# Designing a nanobody against VacJ

The target is bacterial VacJ: MKTINRTAITIIPKQPYTDWADSFNDVKVYYKEAVTTILIPDKYDEFNCEKFIKKTYKQIFEKELESWMADPDVWPKKRDYQMFKKWFDVLCSDMTWDYGDGDIEHDEE

The starting nanobody, numbered sequentially along its chain, is: DVQLQASGGGSVQAGGSLRLSCVASQNIFTRYATGWYRQVPGSQRERVALIHNGYIGYAGSVEGRFTISRDNAKNSIYLQMNNLKPEDSAVYYCRAYASTDYWGQGTQVTVSS

Predicted complex (target, then binder):
Amino acid sequence: MKTINRTAITIIPKQPYTDWADSFNDVKVYYKEAVTTILIPDKYDEFNCEKFIKKTYKQIFEKELESWMADPDVWPKKRDYQMFKKWFDVLCSDMTWDYGDGDIEHDEE
Amino acid sequence: DVQLQASGGGSVQAGGSLRLSCVASQNIFTRYATGWYRQVPGSQRERVALIHNGYIGYAGSVEGRFTISRDNAKNSIYLQMNNLKPEDSAVYYCRAYASTDYWGQGTQVTVSS
């Protein structure tokens, strides 16, 4: 295992996000624990990662919405920081270990 | 560009099983809501199954008989269809909800009584 120069944070959906996602589904949805992990610069730690979130929450929010619906016309319109905090919890890790074989690779989007 | 390839269709008698596969040329199934649709000639496509992160959903008409799954290592999603009925006959499509829609080519499923 190796350390990396990133801090892992976890974005956890709350009820408003899942309600929005359900609003355009015509199937019965079964929820499991589902989270998104984001790697941020390691100058942020578990005590100050909110500073990063305050700067970047719009991008984080939009990425979560886009994963369901690419058309922004169906997204909530305001998407301010208060809404972000109502729609998601954020957990900041104090340690991140890379247990993978080989180097971290980036996919092209 | 992302390419989607659906396969696994065919003819089967009622009560039989088929497994559909959809392979993507890039890793999109871990990033976007994805799923299976079906279409009978003269009708709109209907959503049959959905998978996104920890969310899985099914149309009521297939619940308990169909199972969607994902294999991230193979960039693939699957639809296991059990206890097939004649009304399941349709062209089945896979889809990702990314911008401009990533649709697969359809695969025909025909269930004879």

Every structure and binding outcome here comes from computation rather than experiment.

## 1. Y97V

Binder Y97, in CDR3, rests against target W68. Is Y97V predicted to be affinity-enhancing, affinity-reducing or affinity-neutral?

Result: Affinity-enhancing, as modelled. Valine still reaches W68, so a large ring seems unnecessary. The contacts do not explain the gain: binder N27 loses its hydrogen bond to target D107, and packing around target S67 thins. This candidate becomes the incumbent, the design on which further changes are made.

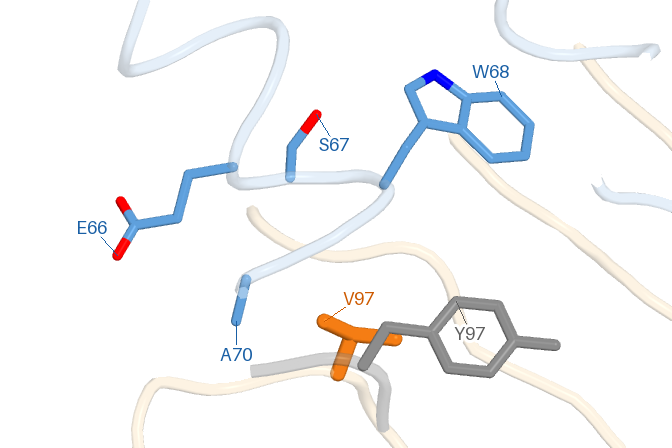
Y97V near target E66, S67, W68 and A70, with the old side chain gray, the new one orange and target residues blue. Dashes in these pictures mark polar contacts in a single prediction; the text follows the consensus of the predictions, so the two can differ.

## 2. A33I and T34S

In CDR1, binder A33 touches target W68 and forms a backbone-to-backbone hydrogen bond with target S67. Binder T34 has no lasting contact. Does this candidate gain or lose affinity?

Result: It loses much predicted affinity, and the incumbent stays. No reliable bound structure emerges. Branched isoleucine may crowd the backbone pairing, though this candidate cannot separate the changes.

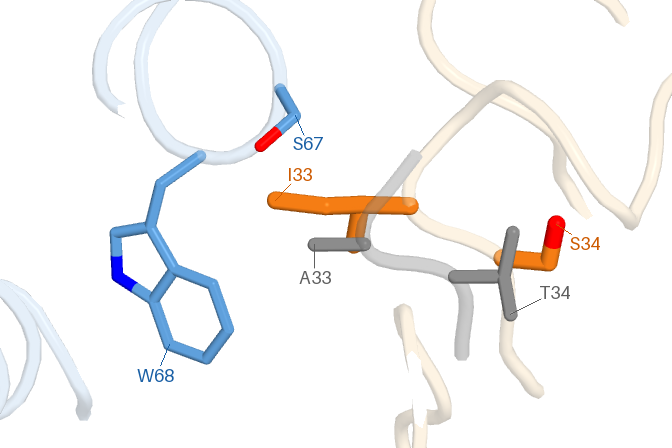
A33I and T34S, with target S67 and W68.

## 3. N27Y and G57H

Binder N27, in CDR1, grazes target D107, while G57, in CDR2, lies lightly along target V27 to Y30. What is the net effect of changing both?

Result: A large net loss in predicted binding, so neither is kept. The model cannot place the binder convincingly. Since the neighbours of G57 pair with a target strand, there may be no room for histidine, although N27Y could contribute.

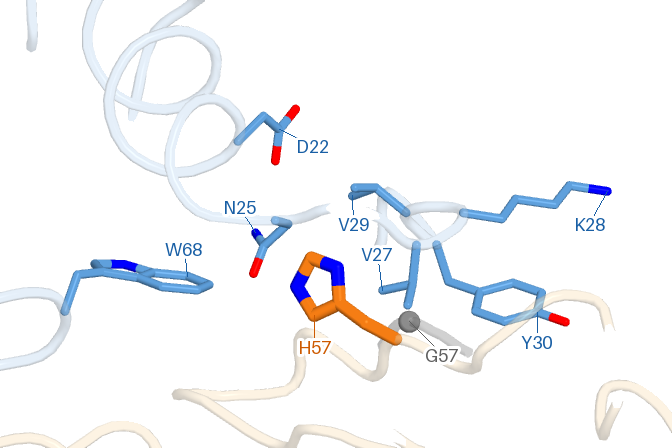
G57H, with target V27 to Y30 and W68.

## 4. N53R, I56L and T100S

In CDR2, binder N53 brushes target A34, and I56 pairs backbones with target Y30. Binder T100, in CDR3, has no regular partner. Is binding up, down or flat?

Result: Flat in the prediction, and the incumbent stays. R53 lies against target A34, hydrogen-bonds to T36 and forms a salt bridge with E64. Binder L56 keeps the backbone bond, and S100 remains uninvolved. Why the added contacts bring no gain is unclear.

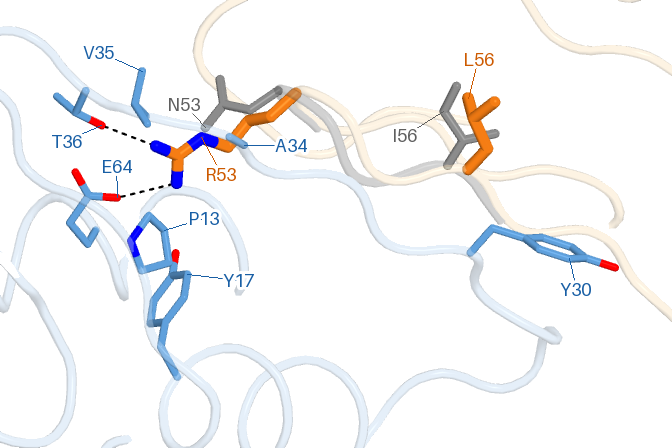
N53R and I56L, with target Y30, A34, T36 and E64.

## 5. R31I, T34S and N53R

Binder R31, in CDR1, forms a salt bridge with target D107. Binder T34 lacks a steady partner, and N53 only skims target A34. Is this a gain-of-affinity combination?

Result: Yes, predicted affinity improves, and all three changes enter the incumbent. I31 trades the salt bridge for faint contact with target S67, and S34 stays uninvolved. R53 again reaches target A34, T36 and E64, its long, positive side chain suiting the hydroxyl and carboxylate there. Yet candidate 4 has those contacts without a gain, so arginine cannot take sole credit.

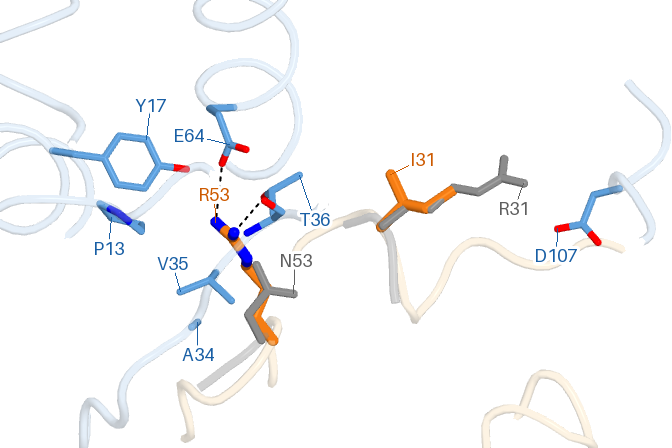
N53R and R31I, with target A34, T36, E64 and D107.

## 6. A33I

Binder A33 still pairs backbones with target S67 and sits against target W68. Would the nanobody bind better or worse after A33I alone?

Result: Worse, by prediction, so alanine stays. Isoleucine keeps the W68 contact but loses the backbone bond, and a new bond from binder H52 to the S67 backbone does not compensate. The bulkier side chain probably holds the main chains apart.

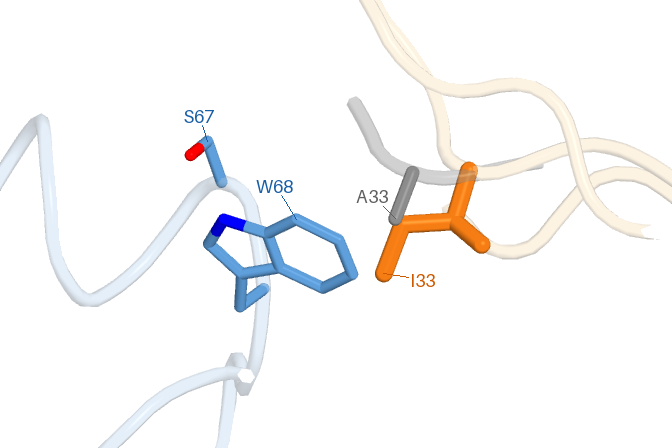
A33I beside target S67 and W68.

## 7. R53S and D101W

Binder R53 engages target A34, T36 and E64, whereas D101, in CDR3, makes no consistent contact. Are these changes affinity-enhancing, affinity-reducing or affinity-neutral?

Result: Affinity-reducing in the model, and both are dropped. S53 merely grazes A34, and W101 finds no partner. Serine's short reach, which forfeits the hydrogen bond and salt bridge, is the likelier cause, though D101W is not tested separately.

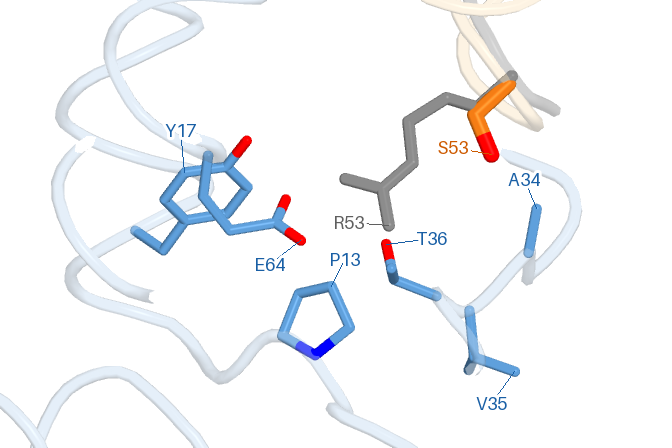
R53S, with target A34, T36 and E64.

## 8. A33K, L50F and I56T

Binder A33 and I56 make backbone bonds with target S67 and Y30, respectively. Binder L50, in CDR2, leans on target V27 and W68. Does this candidate gain or lose affinity?

Result: It loses heavily in predicted affinity, leaving the incumbent in place. No trustworthy binding arrangement is found. Lysine and phenylalanine both add bulk near W68 and may overfill the site, but the blame cannot be divided.

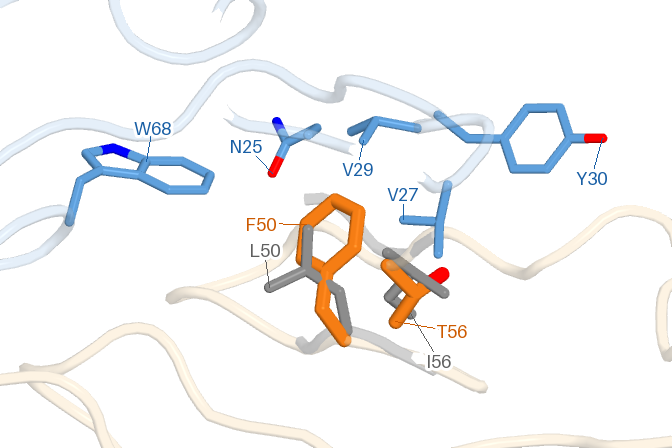
L50F and I56T laid onto the earlier design's pose, with target V27, V29, Y30 and W68.

## 9. Y55N and G57V

Binder Y55, in CDR2, nestles among target T18, V29, Y31, K32, A34 and W68. Binder G57 skims target V27 to V29. What is the net effect on binding?

Result: A large computed loss, and the incumbent stays. The binder's placement becomes uncertain. Asparagine probably cannot replace the ring's broad packing, and valine may obstruct the strand. Either could account for the loss.

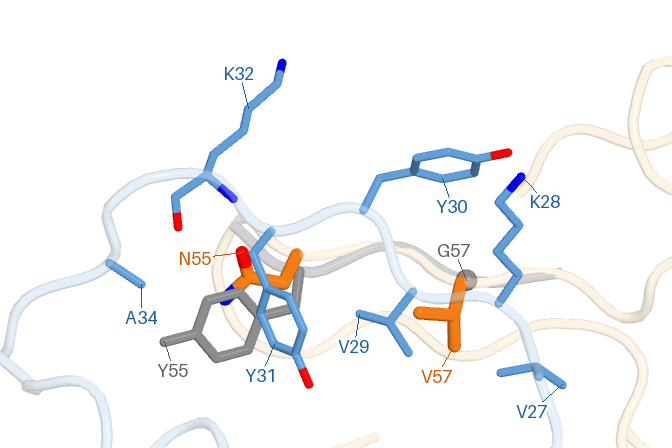
Y55N and G57V laid onto the earlier design's pose, with target V27 to K32 and A34.

## 10. G57L

Binder G57 makes only glancing contact with target V27, K28 and V29. Up, down or flat: where does binding go with leucine here?

Result: Far down, as predicted, so glycine stays. Again no dependable complex forms, this time from a single change. Glycine's lack of a side chain likely lets CDR2 come close enough to pair with the target strand.

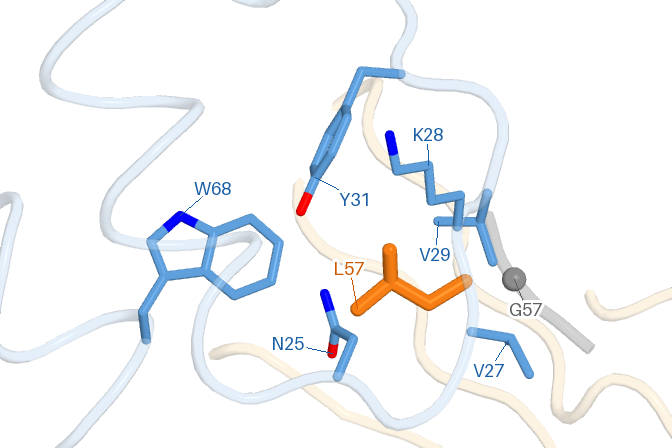
G57L, with target V27, K28, V29, Y31 and W68.

## 11. A98V and S99A

Binder A98 and S99, in CDR3, both brush target E66 and A70. Are these gain-of-affinity changes?

Result: No, predicted affinity is about unchanged, and the incumbent stays. Neither new residue holds a target contact. Elsewhere, binder V97 gains contact with target W68, while framework R47 loses its hydrogen bond to target N25. The old side chains apparently contribute little.

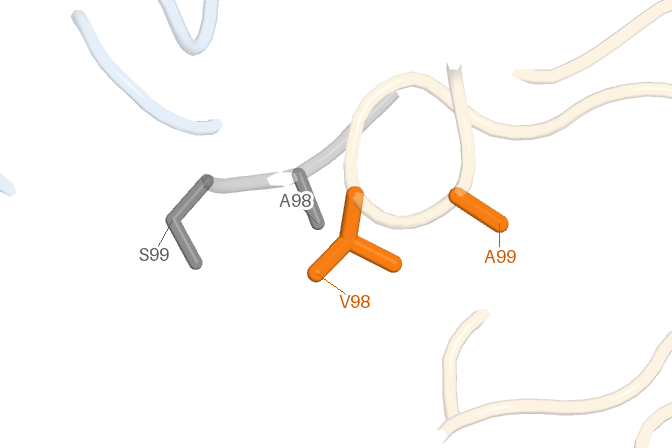
S99A and A98V, with the old binder laid onto the new pose and no target residue near enough to draw.

## 12. T30R and A98R

Binder T30, in CDR1, has no stable contact, and A98 sits just within reach of target E66 and A70. Would the nanobody bind better or worse with arginine at both?

Result: Better, by prediction, and both join the incumbent. R98 lies along E66 and forms a salt bridge with it, while R30 finds no steady partner. Binder V97 gains contact with target W68, though R47 loses its bond to target N25 and L50 leaves target V27. The new charge pair is the likeliest explanation, but T30R may contribute.

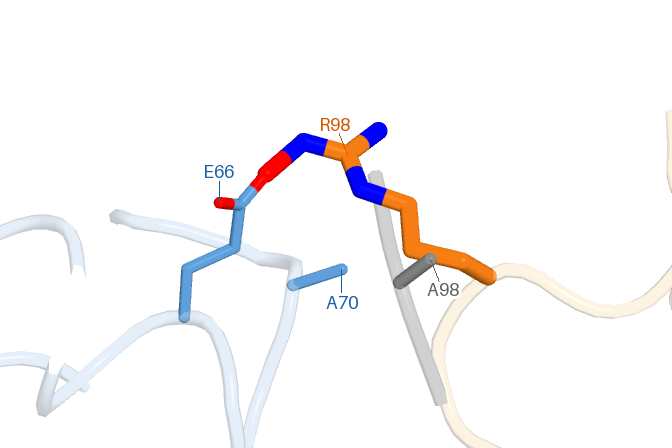
A98R, with target E66 and A70.

## 13. A33I, I56T and R98A

Binder A33 and I56 pair backbones with target S67 and Y30, and R98 pairs its charge with target E66. Is this candidate affinity-enhancing, affinity-reducing or affinity-neutral?

Result: Strongly affinity-reducing in the model, so it is discarded. T56 preserves its backbone bond, but I33 does not. The E66 salt bridge disappears, and binder Y32 comes away from target E66 and S67. Together, the changes seem to loosen the hold on this target helix.

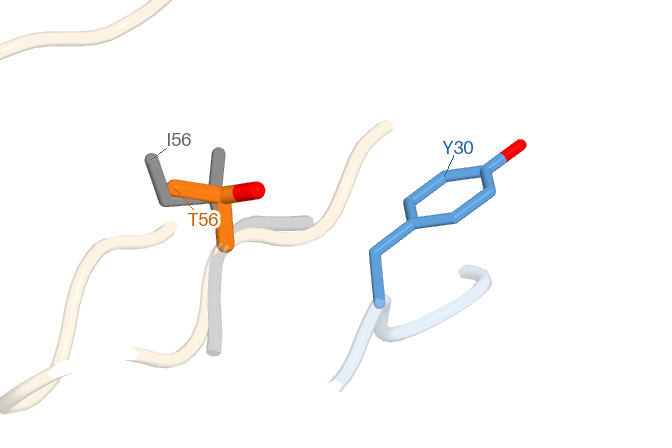
I56T beside target Y30.

## 14. Y32V and A33V

In CDR1, binder Y32 covers target E66 and S67, while A33 bonds to target S67 and touches W68. Does a pair of valines gain or lose affinity?

Result: It loses a great deal of predicted affinity, and the incumbent stays. V32 has no lasting contact. V33 touches W68 without the backbone bond, and binder G54 loses its own backbone bond to target K32. Valine is plausibly too short at 32 and too bulky at 33.

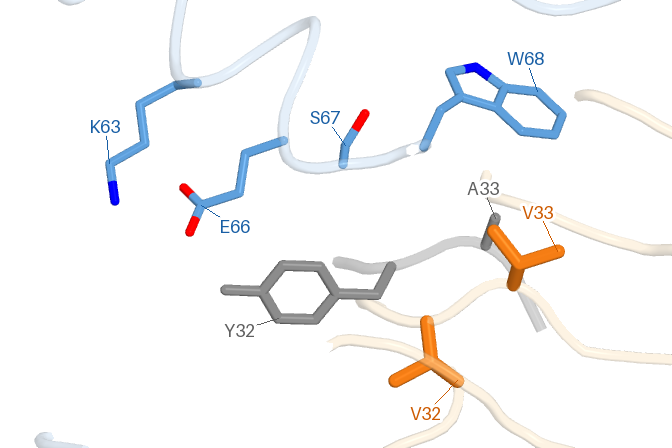
A33V and Y32V, with target K63, E66, S67 and W68.

## 15. A33P, R53S and R98A

Binder A33 bonds to the backbone of target S67, while R53 and R98 form salt bridges with target E64 and E66. What is the net effect of replacing all three?

Result: A large net loss in modelled binding, so none is kept. P33 touches S67 without the hydrogen bond, consistent with proline lacking a backbone NH. Both salt bridges vanish, and a new one between binder R30 and target D107 fails to offset the losses.

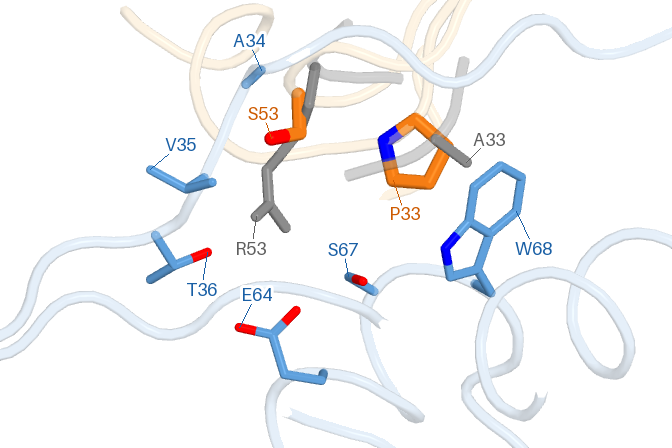
R53S and A33P, with target A34, T36, E64, S67 and W68.

## 16. L50M and Y58E

In CDR2, binder L50 contacts target W68, and Y58 pairs backbones with target K28. Is binding up, down or flat?

Result: Sharply down in the prediction, and the incumbent stays. Both contacts survive, and E58 also meets target Y30. However, the binder's framework E63 loses its hydrogen bond and packing with Y30, and V97 leaves W68. The new glutamate may repel E63, though L50M could also matter.

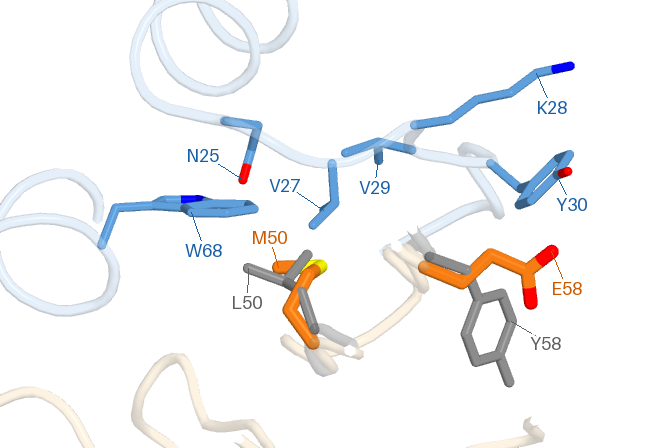
L50M and Y58E, with target V27, K28, Y30 and W68.

## What VacJ wants from a binder

The best design is candidate 12, carrying T30R, R31I, T34S, N53R, Y97V and A98R. It is predicted to bind far better than the start, with moderate confidence in the modelled interface.

Its sequence is: DVQLQASGGGSVQAGGSLRLSCVASQNIFRIYASGWYRQVPGSQRERVALIHRGYIGYAGSVEGRFTISRDNAKNSIYLQMNNLKPEDSAVYYCRAVRSTDYWGQGTQVTVSS

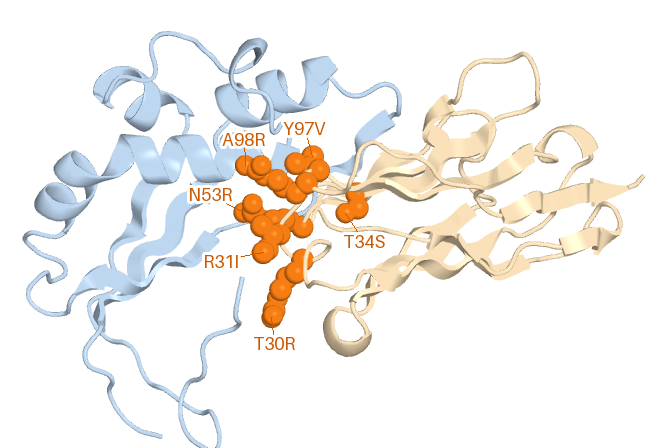
The final complex, with the target pale blue, the binder pale orange and side chains that differ from the start as orange spheres.

The predictions favor close backbone pairing: binder G54, I56 and Y58 with target K32, Y30 and K28, and binder A33 with target S67. Glycine at 57 and alanine at 33 appear to permit this approach, and every candidate replacing either fares worse.

Around target W68, the favored binder presents A33, L50, H52, aromatic Y55 and compact V97, which outperforms tyrosine. Binder Y32 supplies a ring against target E66 and S67, and framework E63 bonds to target Y30. Long, positive side chains suit the acidic surroundings, with binder R47, R53 and R98 meeting target D26, E64 and E66, respectively.

The predictions argue most directly against added bulk at binder positions 33 and 57. On the less direct evidence of combined changes, they also discourage removing the tyrosines at 32 and 55, shortening the arginines at 53 and 98, or placing a negative charge at 58.